Student: The target is a polymerase nucleotidyl transferase domain-containing protein from unclassified Candidatus Saccharibacteria, possibly just one domain.

Target: MEHGYYHVHEWTPALKQTGDELVAKIQGVAPELEVLFMGAAALGLPGKNDIDLDILCSTDDIKHYTSILESVLGTPHSLSDEMAVWSYVQDGVEIDCILSDPARPDSHVPKQKKVFEKLKTNPELREQYRKLKYECDGLPYEQYEAQKKAFLQEVEAL

Starting minibinder: MKYVDYRIPMKGDISQVQIRILKEDADDPKVKEIIKEVKKYLRSEDHDNIEEALKYFAELFEKHGFPVEIELITEI

Co-folded model of the target and the binder:
Amino acid sequence: MEHGYYHVHEWTPALKQTGDELVAKIQGVAPELEVLFMGAAALGLPGKNDIDLDILCSTDDIKHYTSILESVLGTPHSLSDEMAVWSYVQDGVEIDCILSDPARPDSHVPKQKKVFEKLKTNPELREQYRKLKYECDGLPYEQYEAQKKAFLQEVEAL
Amino acid sequence: MKYVDYRIPMKGDISQVQIRILKEDADDPKVKEIIKEVKKYLRSEDHDNIEEALKYFAELFEKHGFPVEIELITEI
């Protein structure tokens, strides 16, 4: 509950660089995998000072790549057969990496990519999202997430 | 690591549900049963009243003595 307040952090080049470096480390041990750098850091927007990555493979390969990625990301926090998730904090930066199969019917990745591309190519939408994030600064986290979800659903529909 | 996370996709939604539970509870058959119920709900065609459903599941964990955090996460 007290950890449930949203605090906006300004975007910095150093945050983007941290994400780029992590992508490179992942590709260093798994060069055949597609890695998507998503989220506010990739869009140049303020946010939770976090790095959001999707690492893509087939469902059959999840356990194999989870084992390989432990050398870079450590032990995953997720126990799902369909997905491995690493969620941790390093030097004040929240890291969230999801290893998953984008071909699964329940995958978040196709919609995430669609919304991300619309934000990436539309400065007016990015500015609306930036304004929303600043306006939510200091709100309970669940209120921020509700507004975020509503906005992203509108973006997806465009 | 004191906790383990279950990150569960929601069919037809960009968001995911994260369930954080104590590592010592993760192998309990009742925890596994509740997680299976959560997965069944989230993989169904209809997620009406997601906030009420997550409240219900959190209460179910707590009722059986399993401290839990459940939240919606959208990675954008």
């Amino acid at each position: 509950m007290e950890h449930g307040y949203y605090h906006v952090h300004e975007w910095t080049p150093a945050l983007k660089q941290t994400g780029d470096e992590l992508v490179a480390k992942i590709q260093g041990v798994a060069p055949e995998l597609e890695v998507l750098f998503m989220g506010a850091a990739a869009l140049g927007l303020p946010g939770k000072n976090d790095i959001d990555l999707d690492i893509l493979c087939s469902t059959d390969d999840i356990k194999h790549y989870t084992s390989i990625l432990e050398s870079v990301l450590g032990t995953p926090h997720s126990l799902s057969d369909e997905m491995a998730v690493w969620s941790y904090v390093q030097d004040g930066v929240e890291i969230d990496c999801i290893l998953s199969d984008p071909a699964r019917p329940d995958s978040h990745v196709p919609k995430q990519k669609k919304v991300f591309e619309k934000l990436k190519t539309n400065p007016e939408l990015r500015e609306q999202y930036r304004k929303l994030k600043y306006e939510c600064d200091g709100l309970p986290y669940e209120q921020y997430e509700a507004q975020k979800k509503a906005f992203l659903q509108e973006v997806e529909a465009l | 690591m004191k906790y383990v996370d279950y990150r569960i996709p929601m069919k037809g939604d960009i968001s995911q549900v994260q369930i954080r539970i104590l590592k010592e509870d993760a192998d309990d058959p009742k925890v596994k049963e509740i997680i299976k119920e959560v997965k069944k709900y989230l993989r169904s065609e209809d997620h009406d009243n997601i906030e009420e459903a997550l409240k219900y599941f959190a209460e179910l964990f707590e009722k059986h003595g399993f401290p839990v955090e459940i939240e919606l996460i959208t990675e954008i």

How does this 76-residue binder sit?

Tutor: The prediction cannot place it reliably. All structures and binding outcomes here are computed estimates, with nothing measured. Each design alters the template, meaning the best binder so far.

Student: What do Y6I and R7N in the binder's first strand do, with D13E in a loop?

Tutor: The original residues have no dependable contacts. Together the substitutions are expected to hurt, and the pose remains too uncertain to say why.

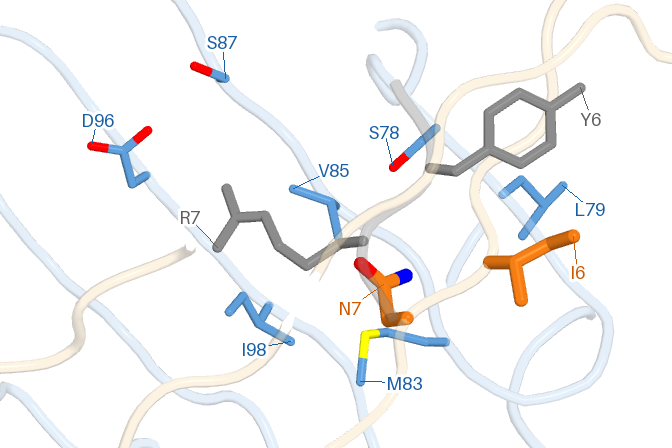
Y6I and R7N near target Ser78, Val85 and Asp96, with old side chains gray, new ones orange and target residues blue. Dashes in these pictures mark polar contacts in a single prediction; the text follows the consensus of the predictions, so the two can differ.

Student: And E71M, in the third strand?

Tutor: Glu71 has no reliable partner either. The modelled interaction gets stronger, making this the template. A pose emerges with Met71 against target His3 and Tyr141, perhaps because a flexible, nonpolar chain suits those rings better than a carboxylate.

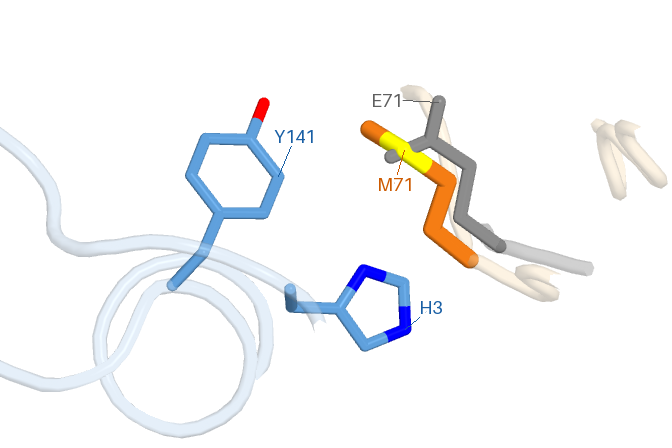
E71M with target His3 and Tyr141.

Student: What about Y3F, Y6R and E51K?

Tutor: Of these, only Tyr3 touches the target, at its Met1. Predicted affinity holds level, so the template stays. Phe3 loses that contact, Arg6 grazes target Ser78, and helical Lys51 pairs with target Glu142. Binder Glu69 and Met71 leave target His3, so gains and losses may cancel.

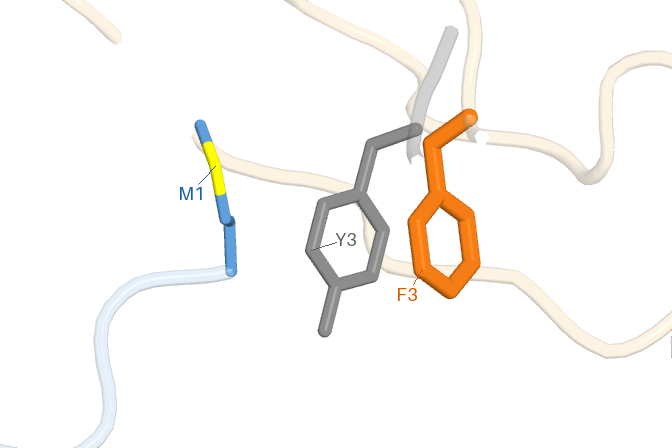
Y3F with target Met1.

Student: P67L, in a loop?

Tutor: Pro67 only brushes target Met1. No real change is expected, and we keep proline. Leucine finds no lasting partner, suggesting that contact matters little.

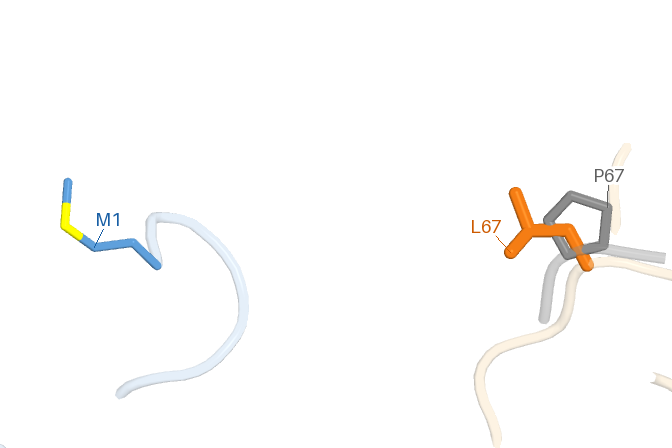
P67L with target Met1.

Student: How about E62R with I73V?

Tutor: Glu62, in the second helix, has no steady partner, while Ile73, in the third strand, skims target Glu145. The modelled interaction is about the same, and neither is adopted. Arg62 and Val73 appear just as peripheral.

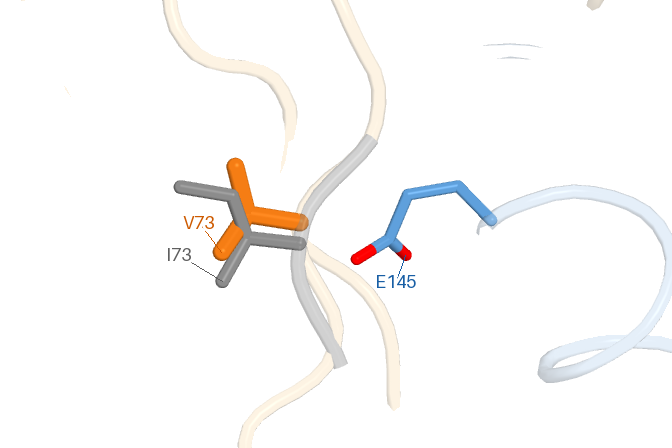
I73V with target Glu145.

Student: I14L, I70T and M71S?

Tutor: Loop residue Ile14 rests on target Lys111, Gln112 and Val115. Ile70 grazes target His3, and Met71 meets His3 and Tyr141. Predicted affinity scarcely moves, so the template stands. Leu14 additionally reaches target Leu152, while Thr70 and Ser71 make no steady contact. Met71 therefore seems dispensable, at least in this combination.

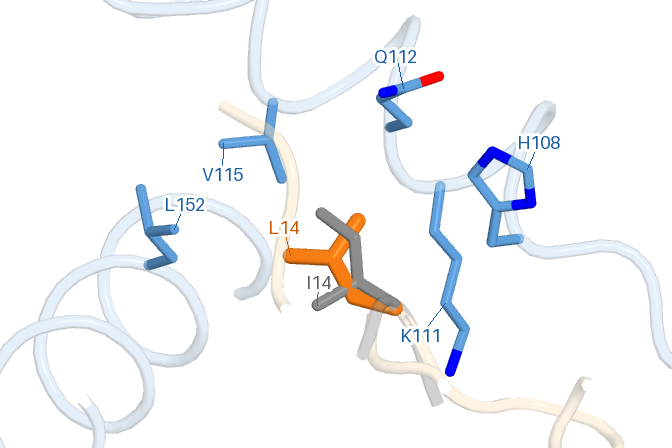
I14L with target Lys111, Gln112, Val115 and Leu152.

Student: What happens with E75Q, in the tail?

Tutor: Glu75 lies close to target Asp52 and Asp96, and its backbone hydrogen-bonds to target Gln112. This substitution is expected to enhance affinity and is carried forward. Gln75 keeps that bond, lies against target Asp52 and Ile98, and hydrogen-bonds to Asp96's side chain and backbone. The amide probably removes charge repulsion while supplying a hydrogen-bond donor.

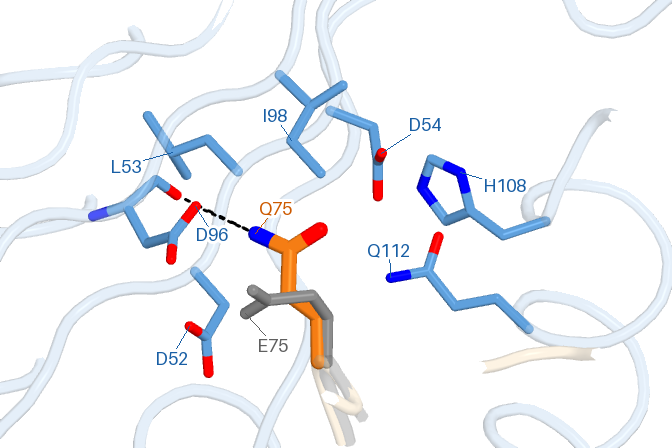
E75Q with target Asp52, Asp96, Ile98 and Gln112.

Student: And Q75I with I76R?

Tutor: Gln75 makes the contacts just described. Ile76 nestles among target Gln112, Val115, Phe116, Tyr129 and Leu152, its backbone bonding to Tyr129 and Lys148. The modelled interaction gets much weaker, and the pair is dropped. No reliable pose survives. Losing the amide or putting charge into a largely hydrophobic pocket could each be responsible.

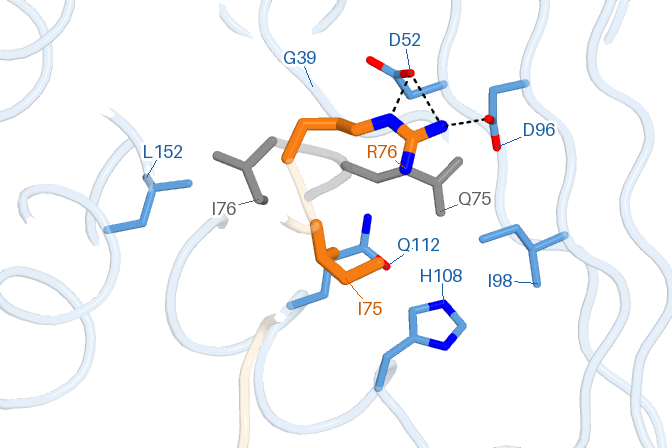
Q75I and I76R near target Asp52, Asp96, Gln112 and Leu152.

Student: D5I and Q16L, in the first and second strands?

Tutor: Asp5's backbone bonds to target Ser78, while Gln16 lies against target His108 and hydrogen-bonds to it. The pair is expected to help and joins the template. Ile5 keeps the Ser78 bond, packs against target His77 and bonds to it backbone to backbone. Leu16 still covers His108. Isoleucine's preference for strands may aid the pairing, but either substitution could drive the gain.

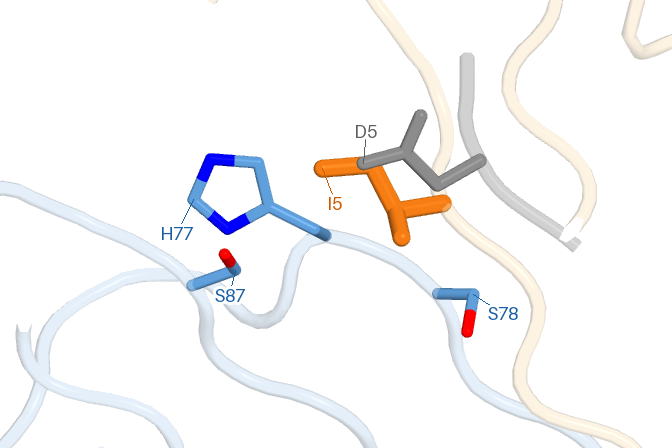
D5I with target His77 and Ser78.

Student: What of S15F, L22Y and R43N?

Tutor: Loop residue Ser15 hydrogen-bonds to target Lys149, and Leu22 has no steady partner. Arg43, in the first helix, forms salt bridges with target Glu82 and Asp106, though near the positive Arg104. Affinity is expected to stay similar, so none is kept. Phe15 lies on target Lys149 and Leu152, Tyr22 makes no contact, and Asn43 merely grazes Asp106. New packing may offset the lost bridges.

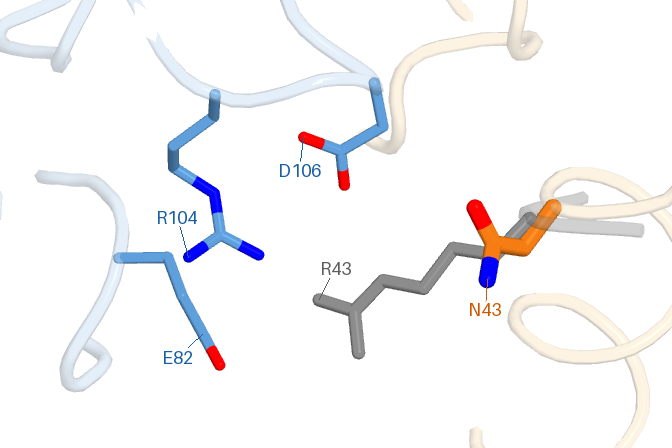
R43N with target Glu82, Arg104 and Asp106.

Student: D13T, I14L and S15F together?

Tutor: In this loop, Asp13 forms a salt bridge with target Lys149, Ser15 hydrogen-bonds to that lysine, and Ile14 touches target Gln112 and Val115. The modelled interaction strengthens, and all three enter the template. Thr13 brushes target Ser107, His108 and Lys111. Leu14 adds target Lys111 and Leu152, and Phe15 meets Lys149 and Gln153. Binder Gln75 also gains bonds to the backbone of target Gly39 and Leu53. Broader nonpolar packing on the helices may explain it, though I14L and S15F each appeared earlier without a net gain.

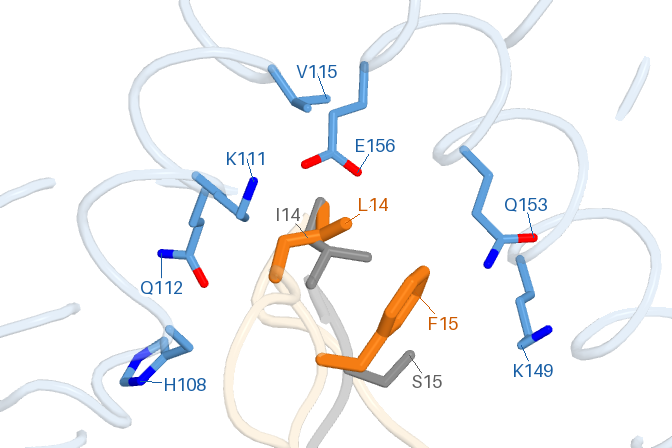
I14L and S15F with target Lys111, Val115, Lys149 and Gln153.

Student: How do I5N and Q75Y fare?

Tutor: Ile5 engages target His77 and Ser78. Gln75 bonds to target Gly39 and Leu53 and touches Asp52, Ile98 and Gln112. These are expected to reduce affinity and are set aside. Asn5 loses His77. Tyr75 spreads across target Met38, Asp52 to Asp54, and Asp96 to Ile98, so wider contact guarantees nothing. The cost could be the lost strand pairing or the ring's bulk.

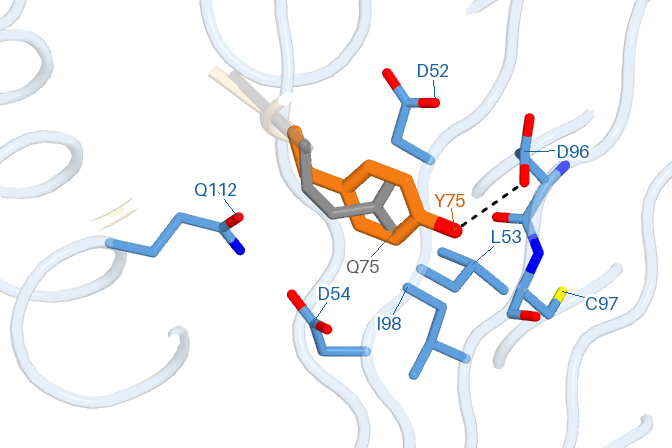
Q75Y with target Asp52, Asp54, Asp96 and Ile98.

Student: L16K with R43K?

Tutor: Leu16 covers target His108, and Arg43 bridges target Glu82 and Asp106. This is expected to hurt badly, so the template stays. Lys16 touches target Ile98 and His108, while Lys43 loses both bridges but remains near target Arg104. Since an earlier design tolerated losing those bridges, suspicion falls on burying Lys16's charge or on unoffset repulsion at Lys43.

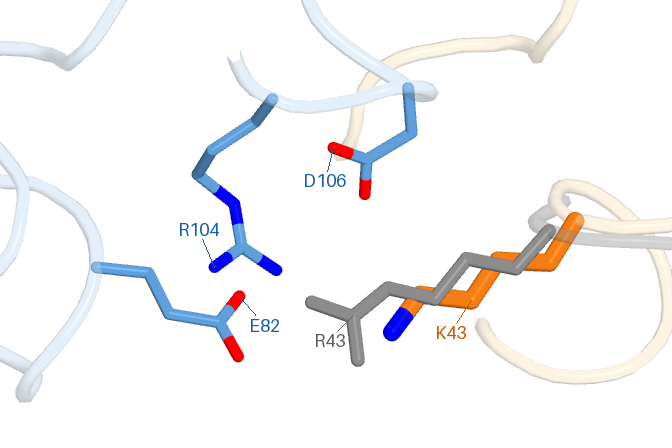
R43K with target Glu82, Arg104 and Asp106.

Student: R20H, in the second strand?

Tutor: Arg20 has no steady target partner. The modelled interaction gets weaker, and arginine stays. His20 has no partner either. Binder Arg7 slips off target Ile98, but the contacts offer no clear explanation.

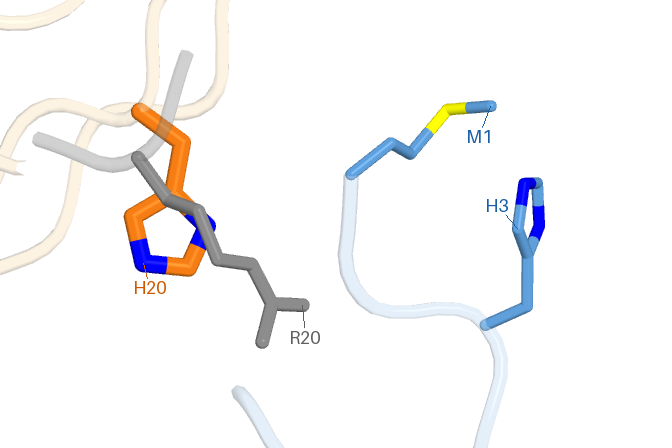
R20H near target Met1 and His3.

Student: And R20K?

Tutor: Replacing that same unengaged arginine leaves predicted affinity essentially unchanged, and the template too. Lys20 also makes no lasting contact. Given the histidine result, a long, positive side chain may help indirectly.

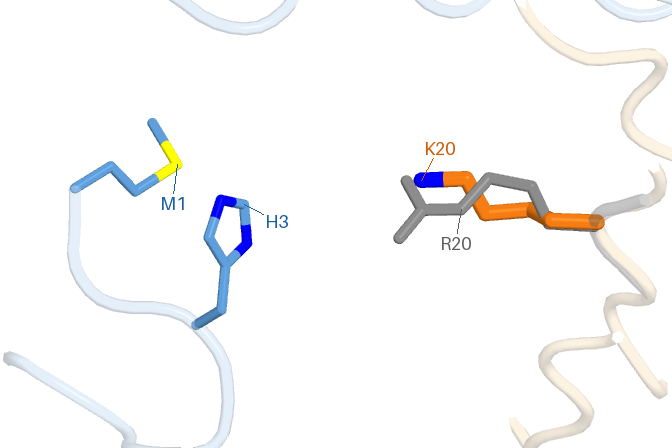
R20K near target Met1 and His3.

Student: What does L16G do?

Tutor: It removes the side chain lying on target His108. This is expected to reduce affinity sharply and is discarded. Gly16 has no steady contact, and binder Ile5 loses its backbone bond to target His77. Glycine probably leaves a gap and loosens the strand.

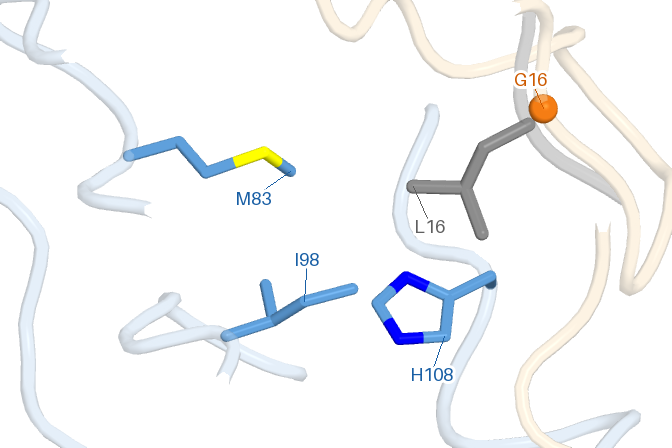
L16G with target Met83, Ile98 and His108.

Student: Which design comes out best overall?

Tutor: The one carrying D5I, D13T, I14L, S15F, Q16L, E71M and E75Q. Its modelled interaction is far stronger than the starting design's, and its interface is confidently predicted.

Best design: MKYVIYRIPMKGTLFLVQIRILKEDADDPKVKEIIKEVKKYLRSEDHDNIEEALKYFAELFEKHGFPVEIMLITQI

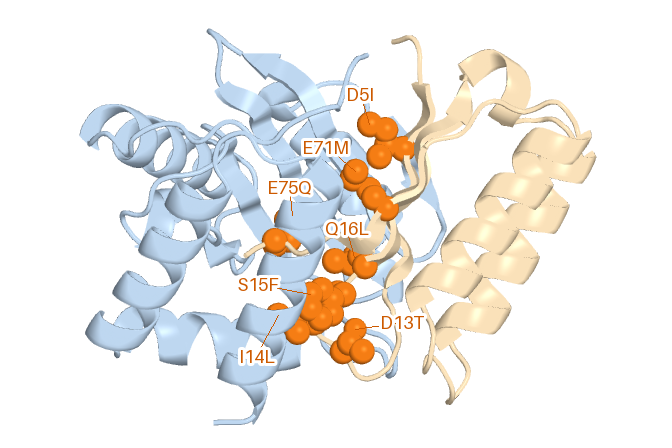
The whole complex, with the target pale blue, the binder pale orange and side chains that differ from the start as orange spheres.

Student: So what does this target want from a binder?

Tutor: The predictions favor a neutral, hydrogen-bonding residue such as glutamine at binder position 75, beside target Asp52 and Asp96, followed by hydrophobic Ile76 against target Val115, Phe116 and Leu152. They favor an uncharged side chain such as leucine at 16, covering target His108.

Support comes from a strand-forming residue at 5, pairing with target His77, and from nonpolar Leu14 and Phe15 on the target's helices, though these were only changed in groups. Binder Arg7 and Arg43 complement target acids, and Met71 meets target Tyr141, but the last two seem replaceable in some combinations.

Avoid an acid at 75, glycine at 16 and histidine at 20, where arginine or lysine fares better. The combinations Q75I with I76R, L16K with R43K, and I5N with Q75Y are also predicted to weaken binding, although the blame within each pair is unresolved.